A nanobody against a RidA family protein

The target is a RidA family protein from a Chloroflexota bacterium, possibly one domain of the full protein.

Target sequence: MSQKVAISTNRAAAPIGPYSQGVRWDRLIFTASVPTSNPAHGAAPEGDVRAATRNALENIKAIVEAGGSSLDQVLKVTLYIRDMADFATINEVYTQYFANEPRPARSLVTVPAARSPVSFDAIAYVPE

Starting nanobody: EVQLVESGGGLVQAGGSLRLSCVASGIIIDDEILAWYRQPPGNERDWVATIILGLTFYADSVKGRFTVSRDNAKNTLYLQMNSLEPEDTATYYCWDYDKGIWGQGTLVTVSS

This is the structural model for those sequences.
């Protein structure tokens, strides 16, 4: 029976609590919900939703790759947004990261009390 | 320029105590999500403790022995480390989650 394995990488934002950046079980990867700060790019400037989205997706990319997969193998994305006014900007950046068909399934959740304008989590598969 | 600077590390015998400080400049820490990490020699950084507003959270390995706190007037985050064990030997870093900024680290060595 396969056991779950923690995914950890210094190329993604560090956890701030008792959780893993991602978990792999068999050929499935589940990521945590990630912040808009990133080791390679630092914090997004206040109000820069485009930079915040890019940073969050770079964190997802780093975690998925550390688990042995890629963004092209993401099956599901949950998008968390603070303000629907940002949706078009977030989508514009998102499309750059998920350009290849078929795109992942996606859910949208609004979180008005969130500290960040945007965050994501993802489920990906590792090919055989 | 935004900076986090740790201090208070040193050599201590097992069972001893140390208090680490992380002084912030260029930001106000009052509402920031702040954490302590540690990196044992030859290993990855491990989460130690987080403070968000008045709430604190701890890794199981340090629960009951370490206390994180902050002094907003001094713009400083603290880690009180009691009942130190050789396994607590590491470079300790403070981390600002919202800004994505690490401090430079302070070395703690616990001798048996």

The site is made of target loops: Ala13 to Tyr19, parts of the stretch from Val34 to Ala43, and Arg115. Numbering runs sequentially along each chain, without an antibody scheme. All structures and binding effects here are predictions, and none has been measured. Each variant is built on and compared with the current lead, initially the starting nanobody.

In the binder's CDR3, Trp95 grazes target Ala14, Ile16 and Ser37, and Asp98 forms a salt bridge with target Arg115. What do glutamine in place of Trp95 and serine in place of Asp98 do to binding? They are predicted to impair it. No reliable pose emerges. Losing the charge pair may matter, but so may losing the large ring.

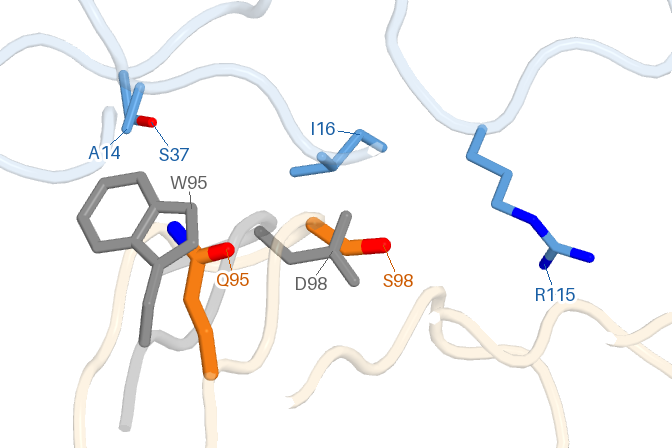
Gln95 and Ser98 near target Ala14, Ile16, Ser37 and Arg115, with old side chains gray, new ones orange and target residues blue. The close-ups each come from a single predicted structure, whose polar contacts are dashed; the text follows the consensus of the predictions, so the two can differ.

The binder's Ile33, in CDR1, rests against target Ile16 and Arg115. With valine in place of Ile33 and leucine in place of the salt-bridging Asp98, which way does binding move? Downward, by prediction, and the pose is uncertain. Valine offers less surface and leucine cannot pair with arginine, so either could be responsible.

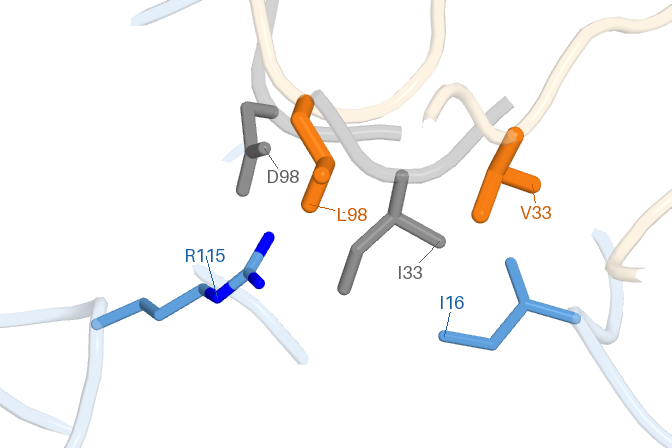
Val33 and Leu98 with target Ile16 and Arg115.

The binder's Lys99 makes a backbone-to-backbone hydrogen bond with target Ala43. Does proline in place of both Lys99 and its salt-bridging neighbor Asp98 improve recognition? No, predicted recognition worsens greatly, with no dependable pose. Besides removing the acid, two prolines restrict the backbone and lack amide hydrogens, which probably disrupts CDR3.

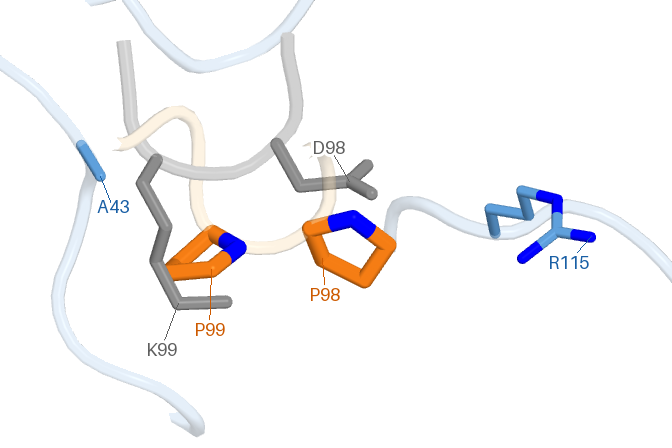
Pro98 and Pro99 with target Ala43 and Arg115.

The binder's Tyr97 lies against target Ile16 and Pro35, its backbone hydrogen-bonded to Ser37, while binder Gly100 skims target Ser37 and Ala43. What about lysine in place of Tyr97 and threonine in place of Gly100? Predicted binding suffers badly, and the model cannot place the binder securely. Lysine may suit that nonpolar patch poorly, and threonine may crowd the loop.

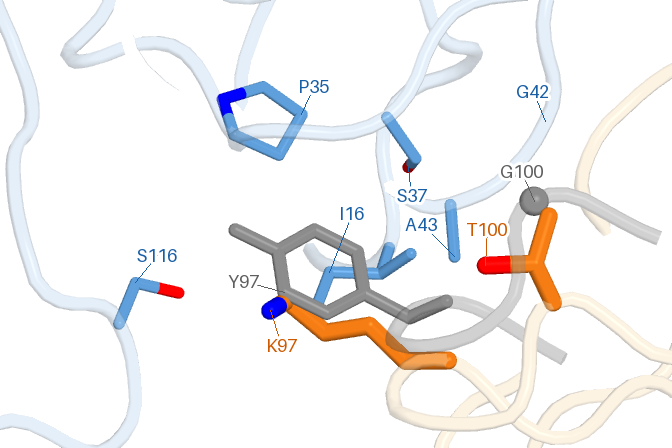
Lys97 and Thr100 with target Ile16, Pro35, Ser37, Gly42, Ala43 and Ser116.

The binder's Asp31, in CDR1, has a backbone hydrogen bond with target Arg115. Where does valine in place of Asp31 take binding? Downward in the model, leaving the pose in doubt. Valine keeps the backbone atoms, so that contact does not explain the loss. A polar side chain may help shape the loop.

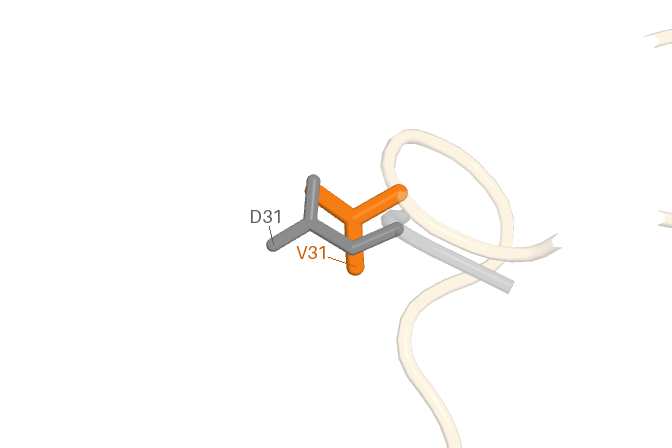
Valine in place of Asp31, with no target residue close enough to draw.

The binder's Phe57, in CDR2, has no steady target contact, and Lys99 has its backbone bond to target Ala43. Do leucine in place of Phe57 and tyrosine in place of Lys99 improve recognition? Yes, predicted recognition improves, and this variant becomes the current lead. Leu57 brushes target Ile16, while Tyr99 gives up the bond and lightly meets target Ser37, Gly42 and Ala43. Such faint contacts explain little, and neither mutation can be credited alone.

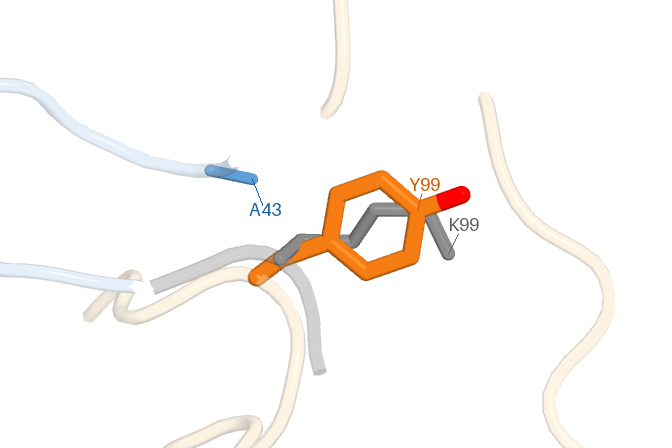
Tyrosine in place of Lys99, with target Ala43.

What follows from valine in place of Tyr97, which covers target Ile16 and Pro35, and glutamine in place of the lightly engaged Tyr99? Binding is predicted to weaken. Val97 keeps the same partners, and Gln99 restores the backbone bond to target Ala43, so that bond is no guarantee of a gain. The loss of aromatic surface at either position may be the cost.

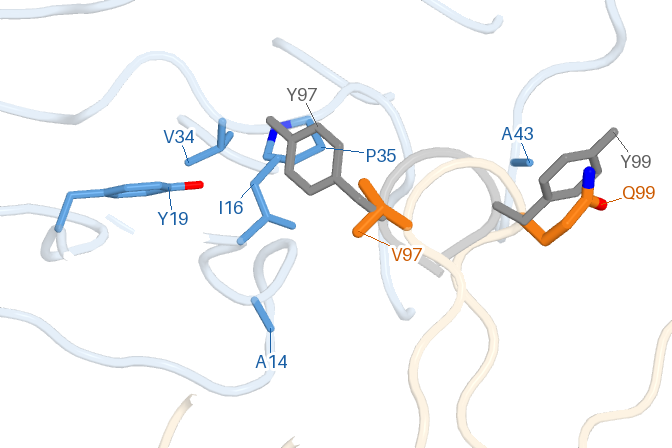
Val97 and Gln99 with target Ala14, Ile16, Tyr19, Val34, Pro35 and Ala43.

The binder's Asp98 now bonds through its backbone to target Ser37 as well as pairing with Arg115, and binder Gly100 just reaches target Ser37. With asparagine in place of Asp98 and arginine in place of Gly100, how does binding shift? Steeply downward, the prediction says, without a trustworthy pose. Asparagine keeps the shape but drops the charge, while arginine adds considerable bulk, and both may hurt.

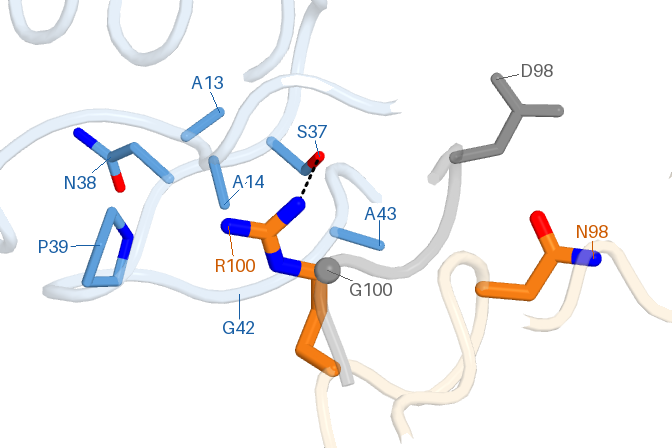
Asn98 and Arg100 with target Ala13, Ala14, Ser37, Asn38, Pro39, Gly42 and Ala43.

The binder's Asp30, in CDR1, makes no lasting contact with the target. Does serine in place of Asp30 improve recognition? No, predicted recognition is about the same, and the mutation is not kept. Serine makes no lasting contact either, suggesting that this position lies outside the interface.

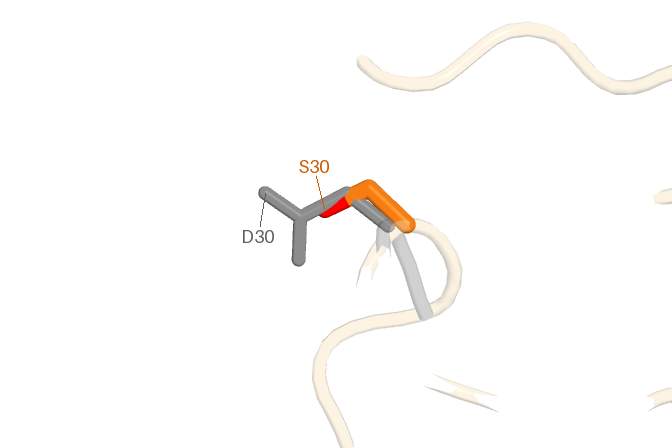
Serine in place of Asp30, with no target residue close enough to draw.

What does methionine in place of Tyr97, the binder's contact with target Ile16, Pro35 and Ser37, do on its own? It severely impairs predicted binding, and no convincing pose remains. Methionine is nonpolar but flexible, so the patch probably wants the defined shape of a ring more than greasiness alone.

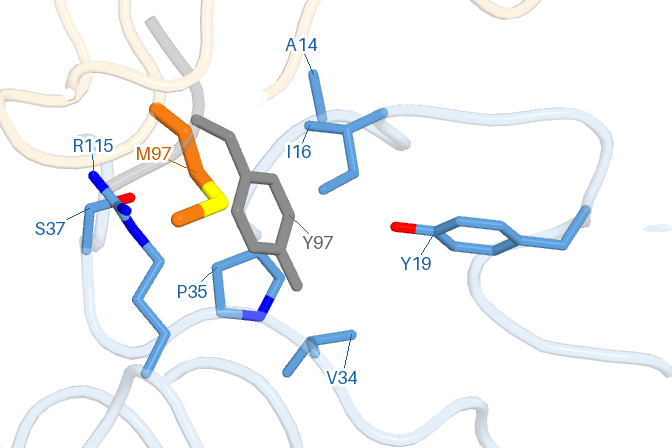
Met97 with target Ala14, Ile16, Tyr19, Val34, Pro35, Ser37 and Arg115.

Which way does binding go with alanine in place of Gly100, which only grazes target Ser37? Upward, by prediction, making this the current lead. Ala100 nestles against target Ser37 and Asn38. Elsewhere, binder Trp95 gains contact with target Ala13 and a hydrogen bond to the Ala14 backbone, and binder Tyr99 settles against target Ala43. The methyl group likely fills a small gap and steadies CDR3.

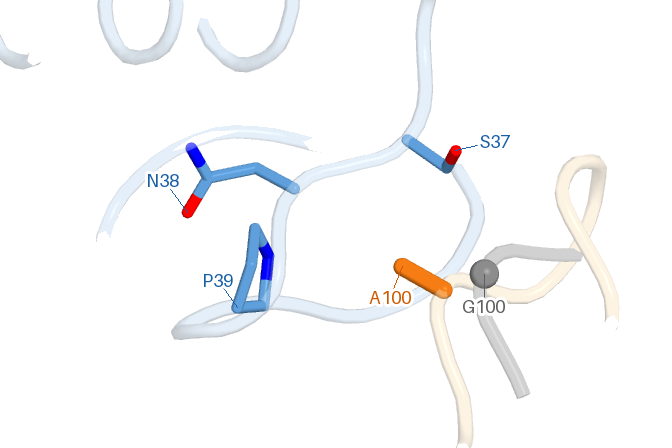
Ala100 with target Ser37, Asn38 and Pro39.

Does leucine in place of Ala100, which sits against target Ser37 and Asn38, improve recognition? No, modelled recognition is far worse. Leucine also reaches target Pro39, and binder Asp98 gains a backbone bond to target Ser37. However, binder Trp95 loses its Ala13 contact and Ala14 bond, and binder Tyr37 loses touch with target Ala14. The larger side chain seems to lever the binder away from that loop.

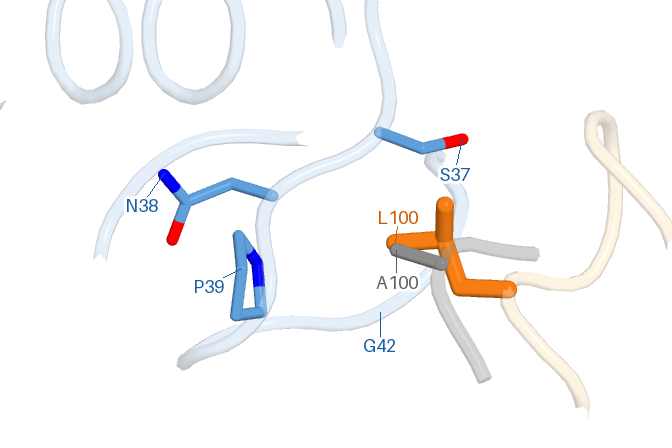
Leu100 with target Ser37, Asn38, Pro39 and Gly42.

The binder's Glu32 in CDR1 and Leu53 in CDR2 both sit at the fringe of target Arg115. What does aspartate in place of each do to binding? It is predicted to improve it, and both mutations enter the current lead. Asp32 stays marginal, while Asp53 forms a salt bridge with Arg115. That extra charge pair is a plausible reason, though neither mutation is tested alone.

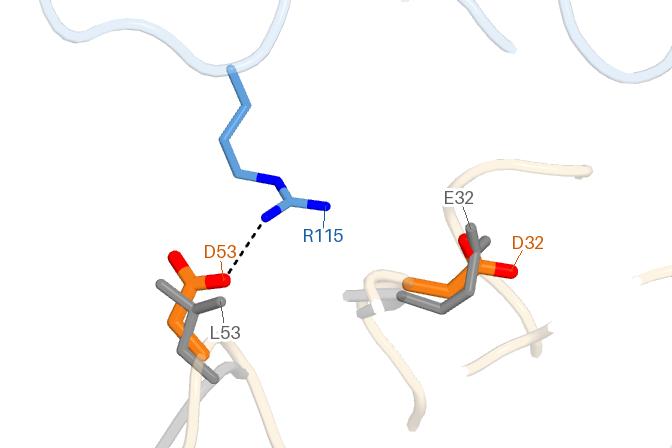
Asp32 and Asp53 with target Arg115.

Binder Asp31 has its backbone bond to target Arg115, which Asp32 only brushes. With glutamate in place of Asp31 and tyrosine in place of Asp32, in which direction does binding change? Downward in the prediction. Both contacts persist, so they do not explain the drop. Extra bulk or less negative charge near the arginine might contribute.

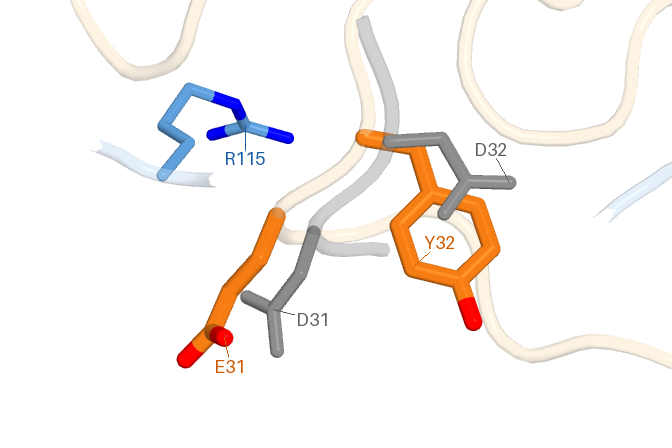
Glu31 and Tyr32 with target Arg115.

Binder Tyr99 leans on target Ala43, and Ala100 now meets target Ser37, Asn38 and Pro39. Do arginine in place of Tyr99 and threonine in place of Ala100 improve recognition? No, predicted recognition falls sharply. Thr100 hydrogen-bonds to target Ser37 and still meets Asn38 and Pro39, but Arg99 only skims target Gly42 and Ala43. Binder Trp95 again loses its Ala13 contact and Ala14 bond. The resemblance to the leucine variant suggests crowding at position 100, though arginine may share the blame.

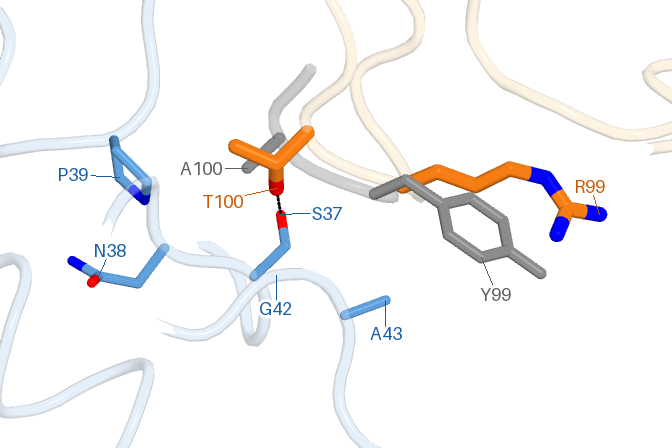
Arg99 and Thr100 with target Ser37, Asn38, Pro39, Gly42 and Ala43.

What comes of asparagine in place of Asp31, backbone-bonded to target Arg115, and histidine in place of Tyr97, which meets target Ile16, Pro35 and Ser37? Predicted binding hardly changes, and the current lead stands. Both keep their contacts, and His97 gains a hydrogen bond to the target Ala14 backbone as binder Trp95 loses its own. A similarly sized polar residue and another ring appear tolerable, at least together.

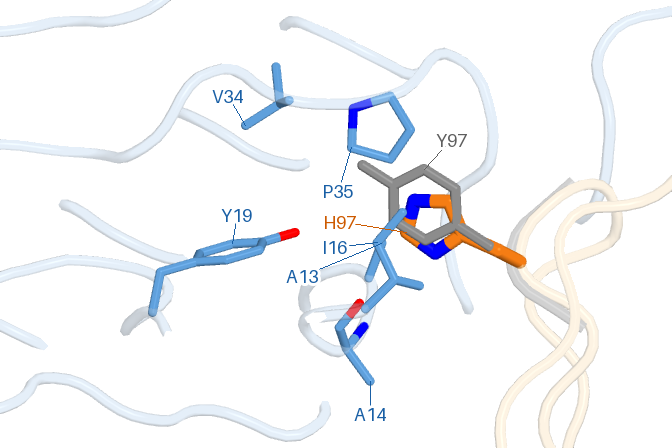
Histidine in place of Tyr97, with target Ala13, Ala14, Ile16, Tyr19, Val34 and Pro35.

The best design overall carries Asp32, Asp53, Leu57, Tyr99 and Ala100. It is predicted to bind far better than the starting nanobody, with a confidently modelled interface.

Final nanobody: EVQLVESGGGLVQAGGSLRLSCVASGIIIDDDILAWYRQPPGNERDWVATIIDGLTLYADSVKGRFTVSRDNAKNTLYLQMNSLEPEDTATYYCWDYDYAIWGQGTLVTVSS

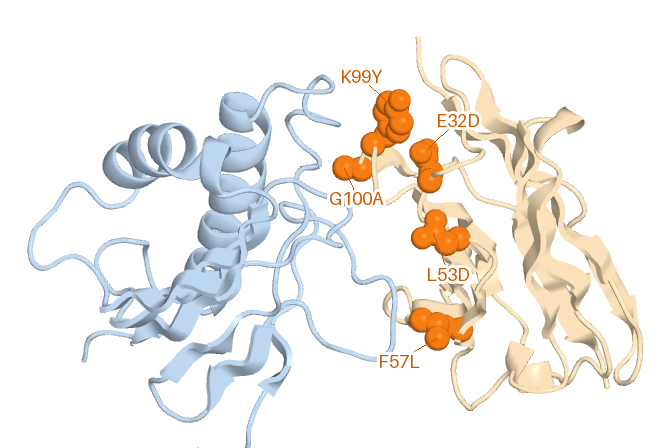
The final complex, with the target pale blue, the binder pale orange and side chains that differ from the start as orange spheres.

What does this target want from a binder? The predictions favor aromatic cover for the target loop from Ala13 to Pro18, supplied by binder Trp95 and framework residues Tyr37, Trp47 and Trp102. Binder Ile33 and Thr50 also meet target Ile16, and Tyr37, Thr50 and Trp95 hydrogen-bond to that loop's backbone. Around target Arg115 they favor acids, namely binder Asp53 and Asp98. Every variant lacking Asp98 fares worse, though each carries a second mutation.

Elsewhere on the binder, the predictions favor a ring at 97 against target Ile16 and Pro35, a short polar residue at 31, and alanine at 100 beside target Ser37 to Pro39. Tyrosine at 99 appears to suit target Ala43, on less direct evidence. They argue against anything larger than alanine at 100, prolines at 98 and 99 together, and new contacts gained at the expense of the hold on target Ala13 and Ala14.